Biochemist: The target is the bacterial RNA-binding protein KhpA: MSELKDLINYVSKALVDMPDHVEVNEIVGEQTTVIELKVDKSDLGKVIGKQGRTARALRTILNAASTKLKKRSVLEIIE

The starting antibody Fv, numbered sequentially along each chain, is: VH: EVQLVQSGAEVKKPGSSVKVSCKASGGSFRNYGISWVRQAPGQGLEWMGGIILFEDSTNYAQKFQGRVTITADESTSTAYMELSSLRSEDTAVYYCARAGILSTFLLESWGQGTLVTVSS VL: NFMLTQPHSVSESPGKTVTISCTRSSGDIPVHSVYWYQQRPGSAPTTVIYRNNKRPSGVPDRFSGSIDSSSNSASLTISGLKTEDEADYYCQSYDIISYIWVFGGGTKLTVL

The predicted pose of the binder on its target:
Amino acid sequence: MSELKDLINYVSKALVDMPDHVEVNEIVGEQTTVIELKVDKSDLGKVIGKQGRTARALRTILNAASTKLKKRSVLEIIE
Amino acid sequence: EVQLVQSGAEVKKPGSSVKVSCKASGGSFRNYGISWVRQAPGQGLEWMGGIILFEDSTNYAQKFQGRVTITADESTSTAYMELSSLRSEDTAVYYCARAGILSTFLLESWGQGTLVTVSS
Amino acid sequence: NFMLTQPHSVSESPGKTVTISCTRSSGDIPVHSVYWYQQRPGSAPTTVIYRNNKRPSGVPDRFSGSIDSSSNSASLTISGLKTEDEADYYCQSYDIISYIWVFGGGTKLTVL
């Protein structure tokens, strides 16, 4: 599991009520990665947050980690 | 529910610039991205550029690189698109669109469009 | 960079089924990468399909999307056609390397 995938997995499990339902998939390009986050439907609001605030925080963290790895990454939240 | 309200129609002369505004009511840009898409009369949708992932990070379609500048003012929840060195073929309806919270590639909410007419 | 090619127009009778294709010129269509928009005359576009085959809330289930990897294409299928389905339809995808959006040329659907 890549560092980016592990990071999103760890943080997402800490945010939700059903951590065992968290699934993170990685779609890897040469310098760009898409991280797909799936959570239980009841937890969708936990990862989005009020006015998208939590989703933005996840994306900000992912981007900072990606910059360290000299990659571009995108977080996609799957329902 | 987010509504994107754009500035009104404009008539411009060739060689001038236009700056179109896009205000998000009921939300802000700090948590979302904004793209600009234009549509010439009778033509399809053409992506011009947008602010994606970082609040000051922009990407532009190669066709518009050097002529388009996209900015945002978080305090007013307003994005701007400025197109310089206007030509008659820049006559189009200009849309802003907000990225979806689930998918940054989805243009989930669209403004009403701004007609820019470039004529001598 | 790549292009998305759509037929210029399609037509079909009310109650019938139409399929609108969207073919990517180079590189395989990425997983979950195709989006479909409907634009009625005088209106801004609205989403009918995202991530290949998902429908936003409020979009009828007679709208569906699919991918054919052998032809490197996506399809929008509208069954039980209604006169209100008459609109322009655009596919959209992205270039993950250059981080840009690409639209298809658009398809005018006529319901006769």
């Amino acid at each position: 599991m890549s560092e980016l995938k592990d990071l999103i997995n760890y943080v997402s499990k800490a945010l939700v009520d059903m951590p065992d339902h968290v699934e993170v998939n990685e779609i890897v390009g040469e310098q760009t990665t898409v991280i797909e986050l799936k959570v239980d439907k009841s937890d969708l609001g936990k990862v989005i947050g009020k006015q998208g605030r939590t989703a933005r925080a996840l994306r900000t963290i992912l981007n900072a980690a990606s910059t360290k790895l000299k990659k571009r990454s995108v977080l996609e939240i799957i329902e | 529910e987010v509504q994107l309200v754009q500035s009104g129609a404009e008539v411009k002369k060739p060689g001038s610039s236009v700056k179109v505004s896009c205000k998000a009511s009921g939300g802000s840009f700090r948590n979302y991205g904004i793209s600009w898409v234009r549509q010439a009369p009778g033509q399809g949708l053409e992506w011009m550029g947008g602010i994606i992932l970082f609040e000051d990070s922009t990407n532009y379609a190669q066709k518009f690189q050097g002529r388009v500048t996209i900015t945002a003012d978080e305090s007013t929840s307003t994005a701007y698109m400025e197109l310089s060195s206007l030509r008659s073929e820049d006559t189009a309806v200009y849309y802003c669109a907000r990225a979806g919270i689930l998918s940054t590639f989805l243009l989930e909410s669209w403004g009403q469009g701004t007609l820019v007419t470039v004529s001598s | 960079n790549f292009m998305l090619t759509q037929p210029h127009s399609v037509s079909e009778s009310p109650g019938k089924t139409v399929t609108i294709s969207c073919t990517r010129s180079s590189g395989d269509i990425p997983v979950h990468s195709v989006y479909w928009y409907q634009q009625r005359p005088g209106s801004a576009p609205t989403t009918v399909i995202y991530r290949n085959n998902k429908r936003p809330s409020g979009v009828p289930d007679r709208f569906s999307g699919s991918i054919d990897s052998s032809s490197n294409s996506a399809s929008l299928t509208i069954s039980g056609l209604k006169t209100e389905d008459e609109a322009d339809y655009y596919c959209q995808s992205y270039d993950i390397i250059s981080y840009i959006w690409v639209f298809g040329g658009g398809t005018k659907l006529t319901v006769l």

Where do they meet?

Structural biologist: Every structure and outcome here is computed from modelled interfaces, with nothing measured. The site spans target helices carrying Ile48, Arg56 and Arg59, and strands carrying Thr32, Val74, Glu76 and Ile77. Heavy CDR3 bridges the two regions, heavy CDR1 meets the helical side, and the light chain lies over the strands.

Biochemist: What does heavy Ser103 to Asn do in CDR3?

Structural biologist: Predicted binding is greatly reduced. The serine hydrogen-bonds to target Glu76, but the candidate has no reliable pose to compare. Perhaps the larger amide does not fit. The starting design remains our template, the best so far.

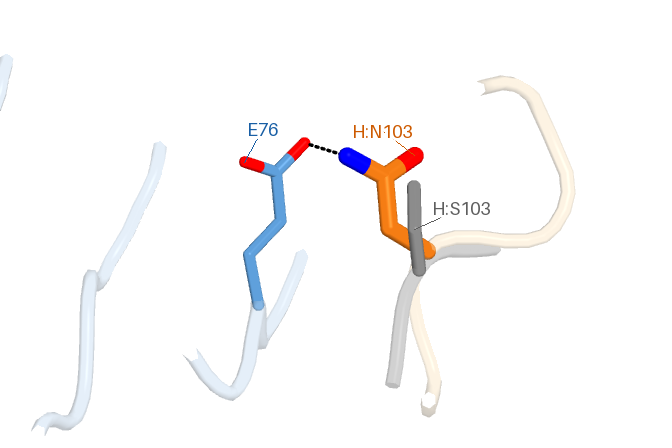
Heavy Ser103 to Asn, with the old side chain gray, the new one orange and target Glu76 blue. In every panel, a dashed line is a polar contact in that particular model; the description keeps to bonds found in a majority of the models.

Biochemist: And light Tyr94 to Phe, in CDR3?

Structural biologist: Predicted affinity is higher, and this becomes the template. Tyrosine only grazes target Val34, phenylalanine has no consistent contact, and heavy Ile101 loses its packing against target Gly52. The contacts do not explain the gain.

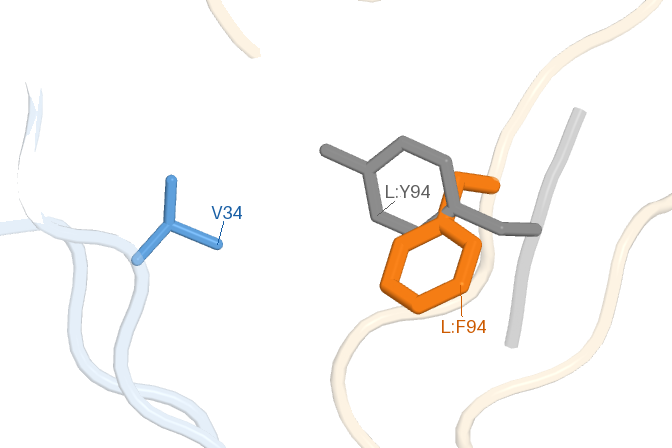
Light Tyr94 to Phe, with target Val34.

Biochemist: What about heavy Thr104 to Ile, in CDR3?

Structural biologist: The modelled interaction gets stronger, so the mutation is kept. Threonine's side-chain hydrogen bond to target Glu76 goes, while the backbone bond to it and the packing against target Val74 remain. Heavy Ile101 regains target Gly52, though heavy Arg30 and light Ile96 give up some contact. Isoleucine keeps threonine's branched shape, and its greater hydrophobicity probably suits the target valine.

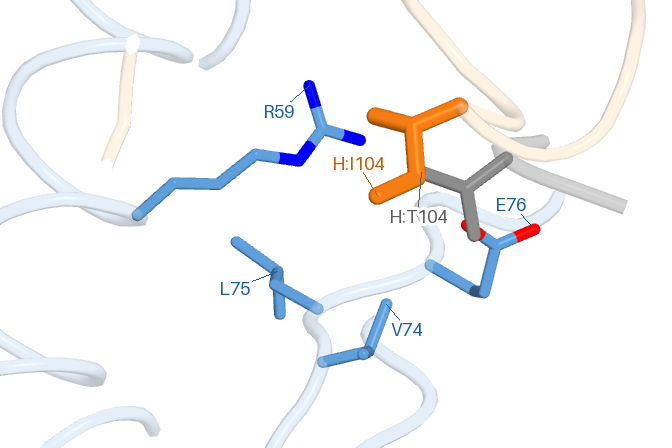
Heavy Thr104 to Ile, with target Arg59, Val74, Leu75 and Glu76.

Biochemist: How does heavy Ser57 to Thr fare?

Structural biologist: Predicted binding is essentially unchanged, and the template stands. Neither residue at this CDR2 position holds a contact with the target.

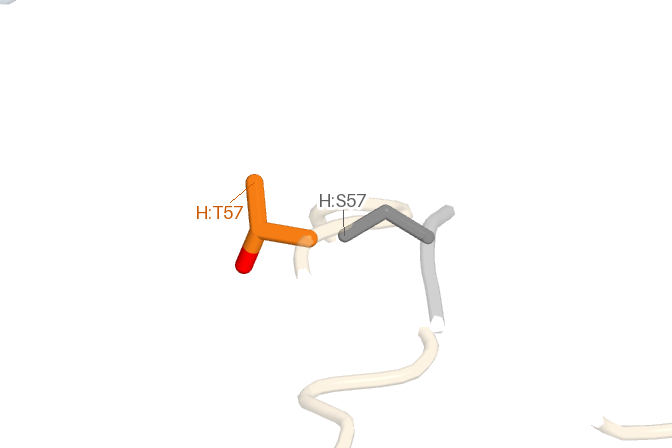
Heavy Ser57 to Thr, with no target residue near enough to draw.

Biochemist: And heavy Leu53 to Ile, in the same loop?

Structural biologist: Predicted affinity stays about level, so leucine remains. Its glancing contact with target Arg56 disappears, while heavy Asn31 gains a hydrogen bond to that arginine and light Tyr99 settles against target Thr32.

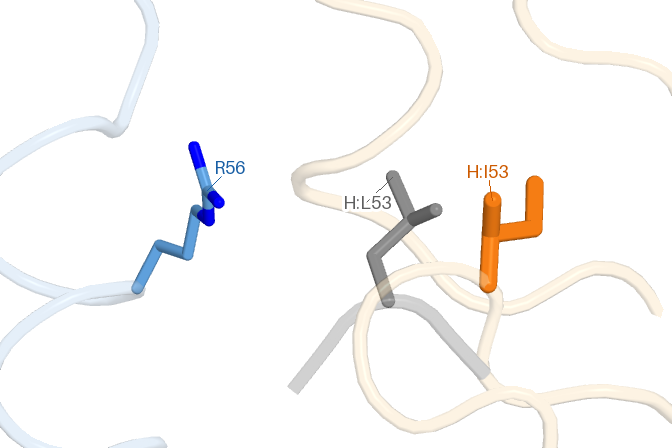
Heavy Leu53 to Ile, with target Arg56.

Biochemist: What happens with heavy Leu102 to Val, in CDR3?

Structural biologist: The modelled interaction gets weaker, and the candidate is dropped. Valine keeps the backbone hydrogen bond with target Ile77 and packs against Ile77 and Glu79, but no longer reaches target Ile48. Leucine's extra length seems to matter for that hydrophobic contact.

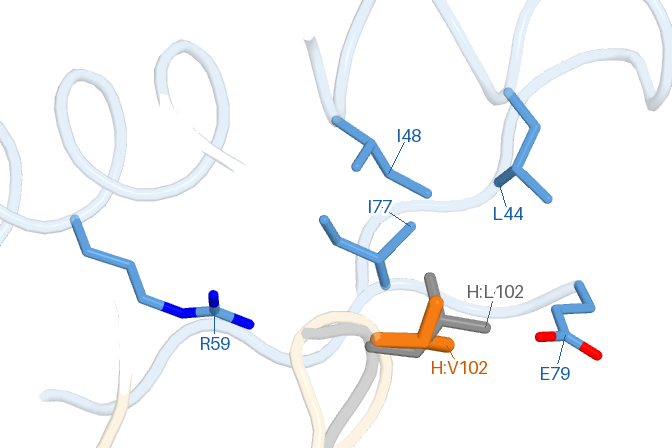
Heavy Leu102 to Val, with target Leu44, Ile48, Arg59, Ile77 and Glu79.

Biochemist: And light Tyr50 to Asn, in the framework?

Structural biologist: There is little change in predicted binding, so the template holds. A marginal contact with target Glu79 goes. Light Arg51 trades its hydrogen bond to target Ile77 for a salt bridge with target Glu36, and heavy Leu53 packs against target Arg56.

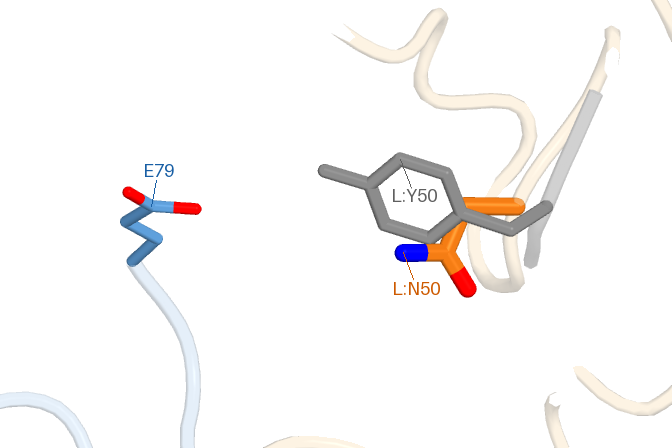
Light Tyr50 to Asn, with target Glu79.

Biochemist: What of light Arg51 to Tyr, in CDR2?

Structural biologist: Predicted affinity is much the same, and arginine stays. Tyrosine replaces the salt bridge to target Glu76 with a hydrogen bond, still bonds to the target's Ile77 backbone, and rests against Ile77 and Ile78. That packing may offset the lost charge pairing.

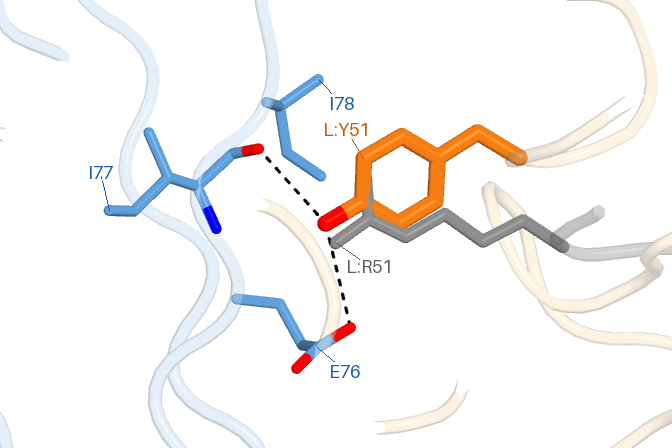
Light Arg51 to Tyr, with target Glu76, Ile77 and Ile78.

Biochemist: How about heavy Tyr32 to Gln, in CDR1?

Structural biologist: Predicted binding is reduced, so tyrosine is retained. Its ring only brushes target Gln51 and Gly52, yet with glutamine, which makes no lasting contact, heavy Asn31 and Ile101 lose their hold on those residues too. New contacts from heavy Phe54 and light Tyr99 do not compensate. The ring may help position its neighbours.

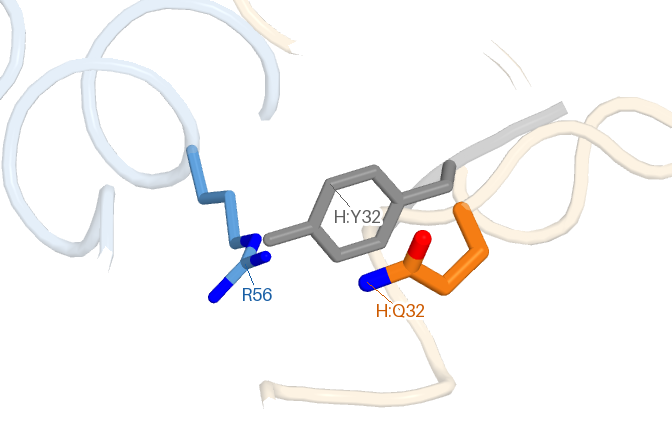
Heavy Tyr32 to Gln, with target Arg56 and the old binder overlaid on the new pose.

Biochemist: And heavy Phe105 to Met, in CDR3?

Structural biologist: Predicted binding is improved, giving a new template. Both side chains lie against target Val74 and Glu76. Elsewhere, the heavy Phe54 backbone gains a hydrogen bond to target Thr60, light Phe94 reaches target Val74, and light Ile96 meets target Arg72. Flexible methionine may let the surrounding loops seat more closely.

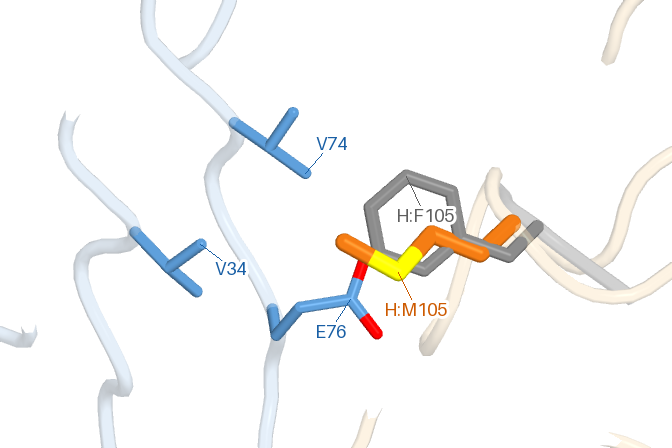
Heavy Phe105 to Met, with target Val34, Val74 and Glu76.

Biochemist: What does light Ile97 to Pro do in CDR3?

Structural biologist: The modelled interaction is about as strong, and the template stays. Proline keeps the packing against target Thr32 but loses target Gln31 and the backbone hydrogen bond to target Arg72. Heavy Ile104 also loses its bond to target Glu76, while added packing from light Val31 and His32 may compensate.

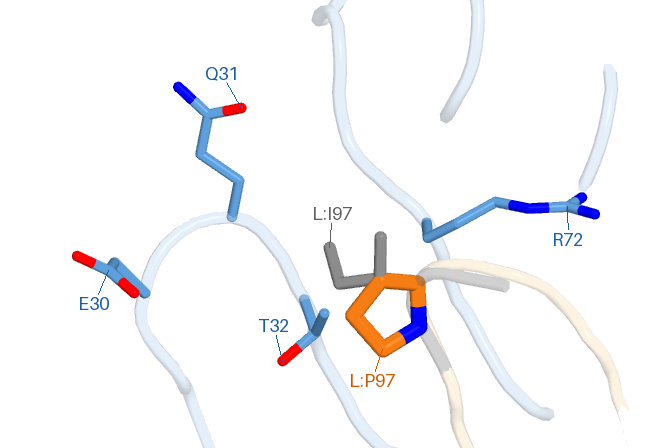
Light Ile97 to Pro, with target Glu30, Gln31, Thr32 and Arg72.

Biochemist: And heavy Ile104 to Met?

Structural biologist: Predicted affinity is far lower, so isoleucine stays. Methionine preserves the packing against target Arg59 and the backbone bond to target Glu76, but loses target Val74. Heavy Asn31, Leu53 and Phe54 also lose contacts on the helical side. Since threonine and isoleucine both reach Val74, branching near the backbone plausibly matters here, beyond hydrophobicity alone.

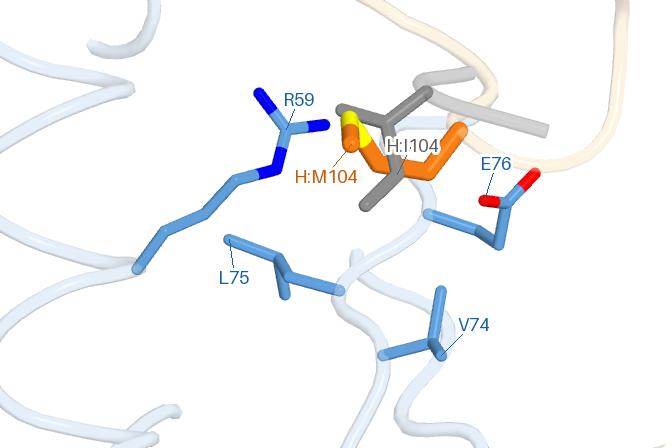
Heavy Ile104 to Met, with target Arg59, Val74, Leu75 and Glu76.

Biochemist: What about heavy Asp56 to Asn, in CDR2?

Structural biologist: Predicted binding hardly changes, and the mutation is not kept. The neutral amide gives up a salt bridge with target Arg56, suggesting that this bridge contributes little overall.

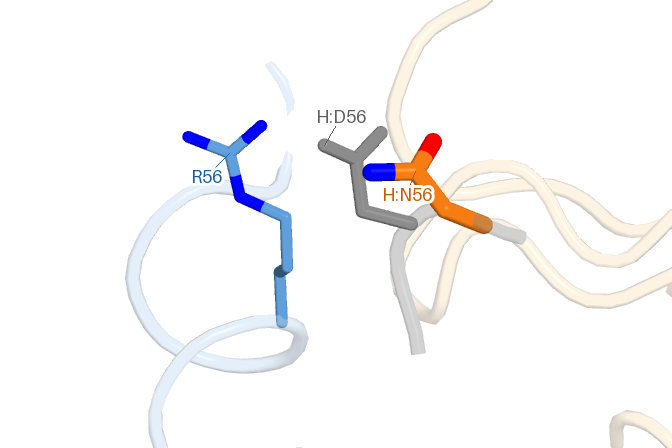
Heavy Asp56 to Asn, with target Arg56.

Biochemist: And heavy Asp56 to Glu?

Structural biologist: This candidate roughly matches the template in predicted affinity, so aspartate remains. The longer acid preserves the bridge to target Arg56. Neither charge nor length appears decisive here.

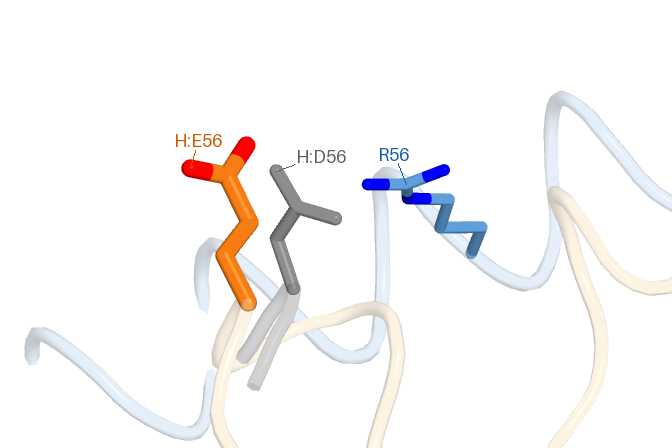
Heavy Asp56 to Glu, with target Arg56.

Biochemist: How does light Ile97 to Val compare?

Structural biologist: Predicted binding is about unchanged, leaving the template in place. Valine retains the backbone bond to target Arg72 but loses the packing against target Gln31 and Thr32. Together with proline, it suggests a tolerant position.

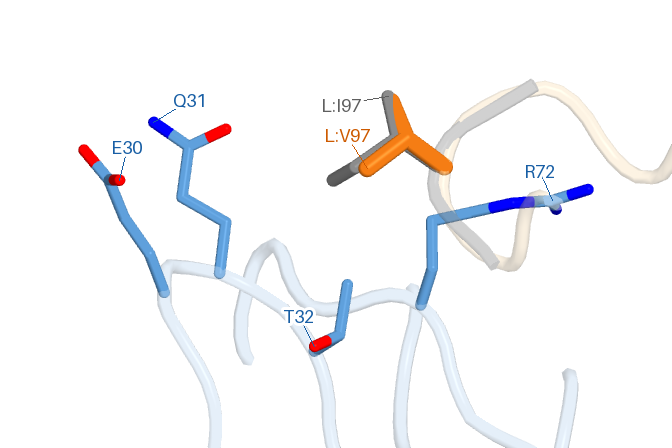
Light Ile97 to Val, with target Glu30, Gln31, Thr32 and Arg72.

Biochemist: What does heavy Leu53 to Ile do on the current template?

Structural biologist: Again predicted affinity barely moves, and leucine stays. Leucine now packs against target Arg56 and hydrogen-bonds to it through the backbone, whereas isoleucine keeps only the bond. Light Ile97 and Tyr99 also shed some packing, at no evident cost.

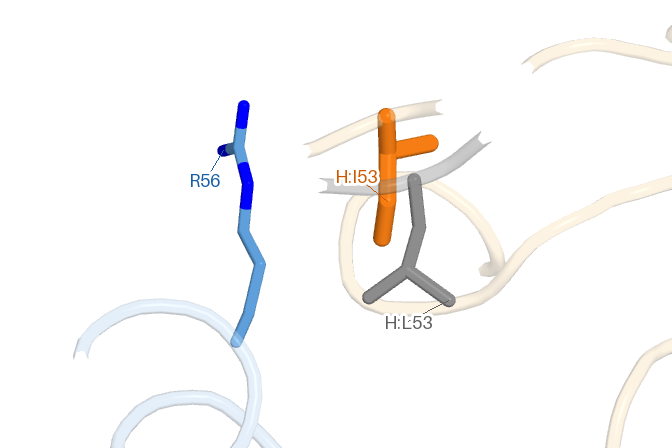
Heavy Leu53 to Ile, with target Arg56.

Biochemist: And light Val31 to Pro, in CDR1?

Structural biologist: The modelled interaction is of similar strength, so valine is retained. Both small nonpolar residues sit against target Ile27, which apparently accepts either shape.

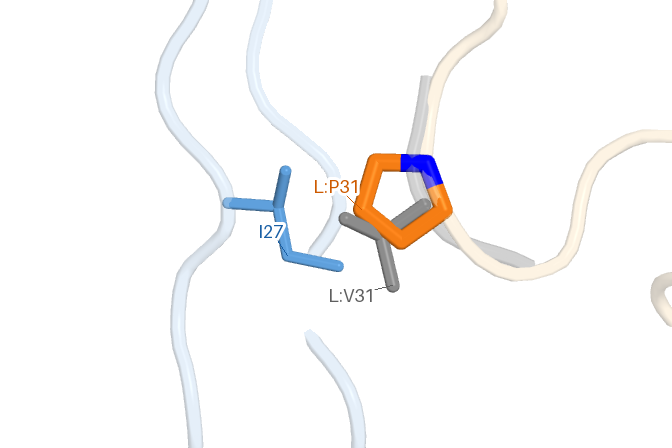
Light Val31 to Pro, with target Ile27.

Biochemist: What about light Ile96 to Asp, in CDR3?

Structural biologist: The modelled interaction gets much weaker, and the template stands. Isoleucine packs against target Thr32, Arg72 and Val74, while aspartate makes only a backbone hydrogen bond to Thr32. Light Tyr50 gains a bond to target Glu79, but heavy Asn31, Leu53 and Phe54 lose helical contacts. This patch seems to prefer nonpolar bulk to an acid, despite its arginine.

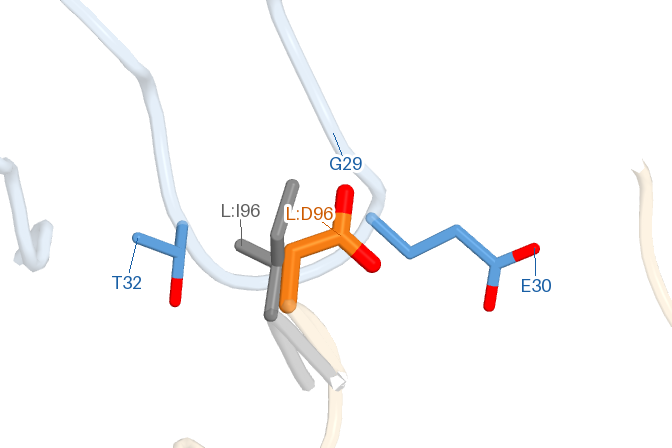
Light Ile96 to Asp, with target Gly29, Glu30 and Thr32 and the old binder overlaid on the new pose.

Biochemist: Which design comes out best overall?

Structural biologist: The one combining light Tyr94 to Phe, heavy Thr104 to Ile and heavy Phe105 to Met. Its interface is confidently modelled, and its predicted affinity is far higher than at the start: VH: EVQLVQSGAEVKKPGSSVKVSCKASGGSFRNYGISWVRQAPGQGLEWMGGIILFEDSTNYAQKFQGRVTITADESTSTAYMELSSLRSEDTAVYYCARAGILSIMLLESWGQGTLVTVSS VL: NFMLTQPHSVSESPGKTVTISCTRSSGDIPVHSVYWYQQRPGSAPTTVIYRNNKRPSGVPDRFSGSIDSSSNSASLTISGLKTEDEADYYCQSFDIISYIWVFGGGTKLTVL

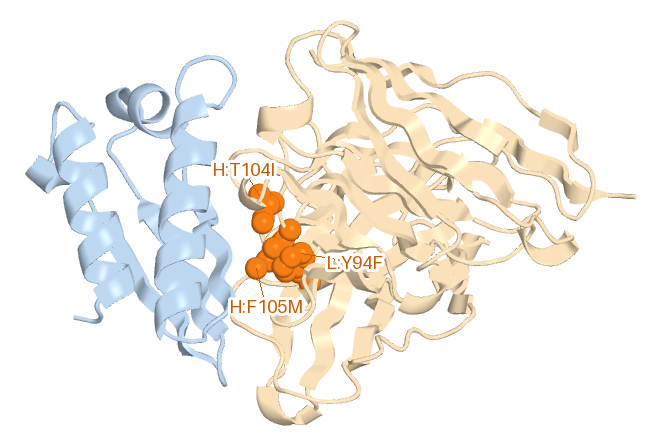
The whole final complex, with the target pale blue, the binder pale orange and the mutated side chains as orange spheres.

Biochemist: So what does this target want from a binder?

Structural biologist: The predictions favor a largely hydrophobic heavy CDR3 whose backbone hydrogen-bonds to target Arg59, Glu76 and Ile77. Heavy 102 does best with leucine's reach toward target Ile48, heavy 103 with a small serine bonding to target Glu76, and heavy 104 and 105 with branched isoleucine and flexible methionine around target Val74. Light Phe94 and Ile96 complete that nonpolar cluster, while heavy Tyr32 appears to support the contacts near target Gln51.

They disfavor shortening heavy 102, or placing asparagine at heavy 103, methionine at heavy 104, glutamine at heavy 32 or aspartate at light 96. The salt bridges from heavy Asp56 and light Arg51 each look dispensable, so predicted binding seems to depend more on well-fitted nonpolar side chains than on those charge pairs.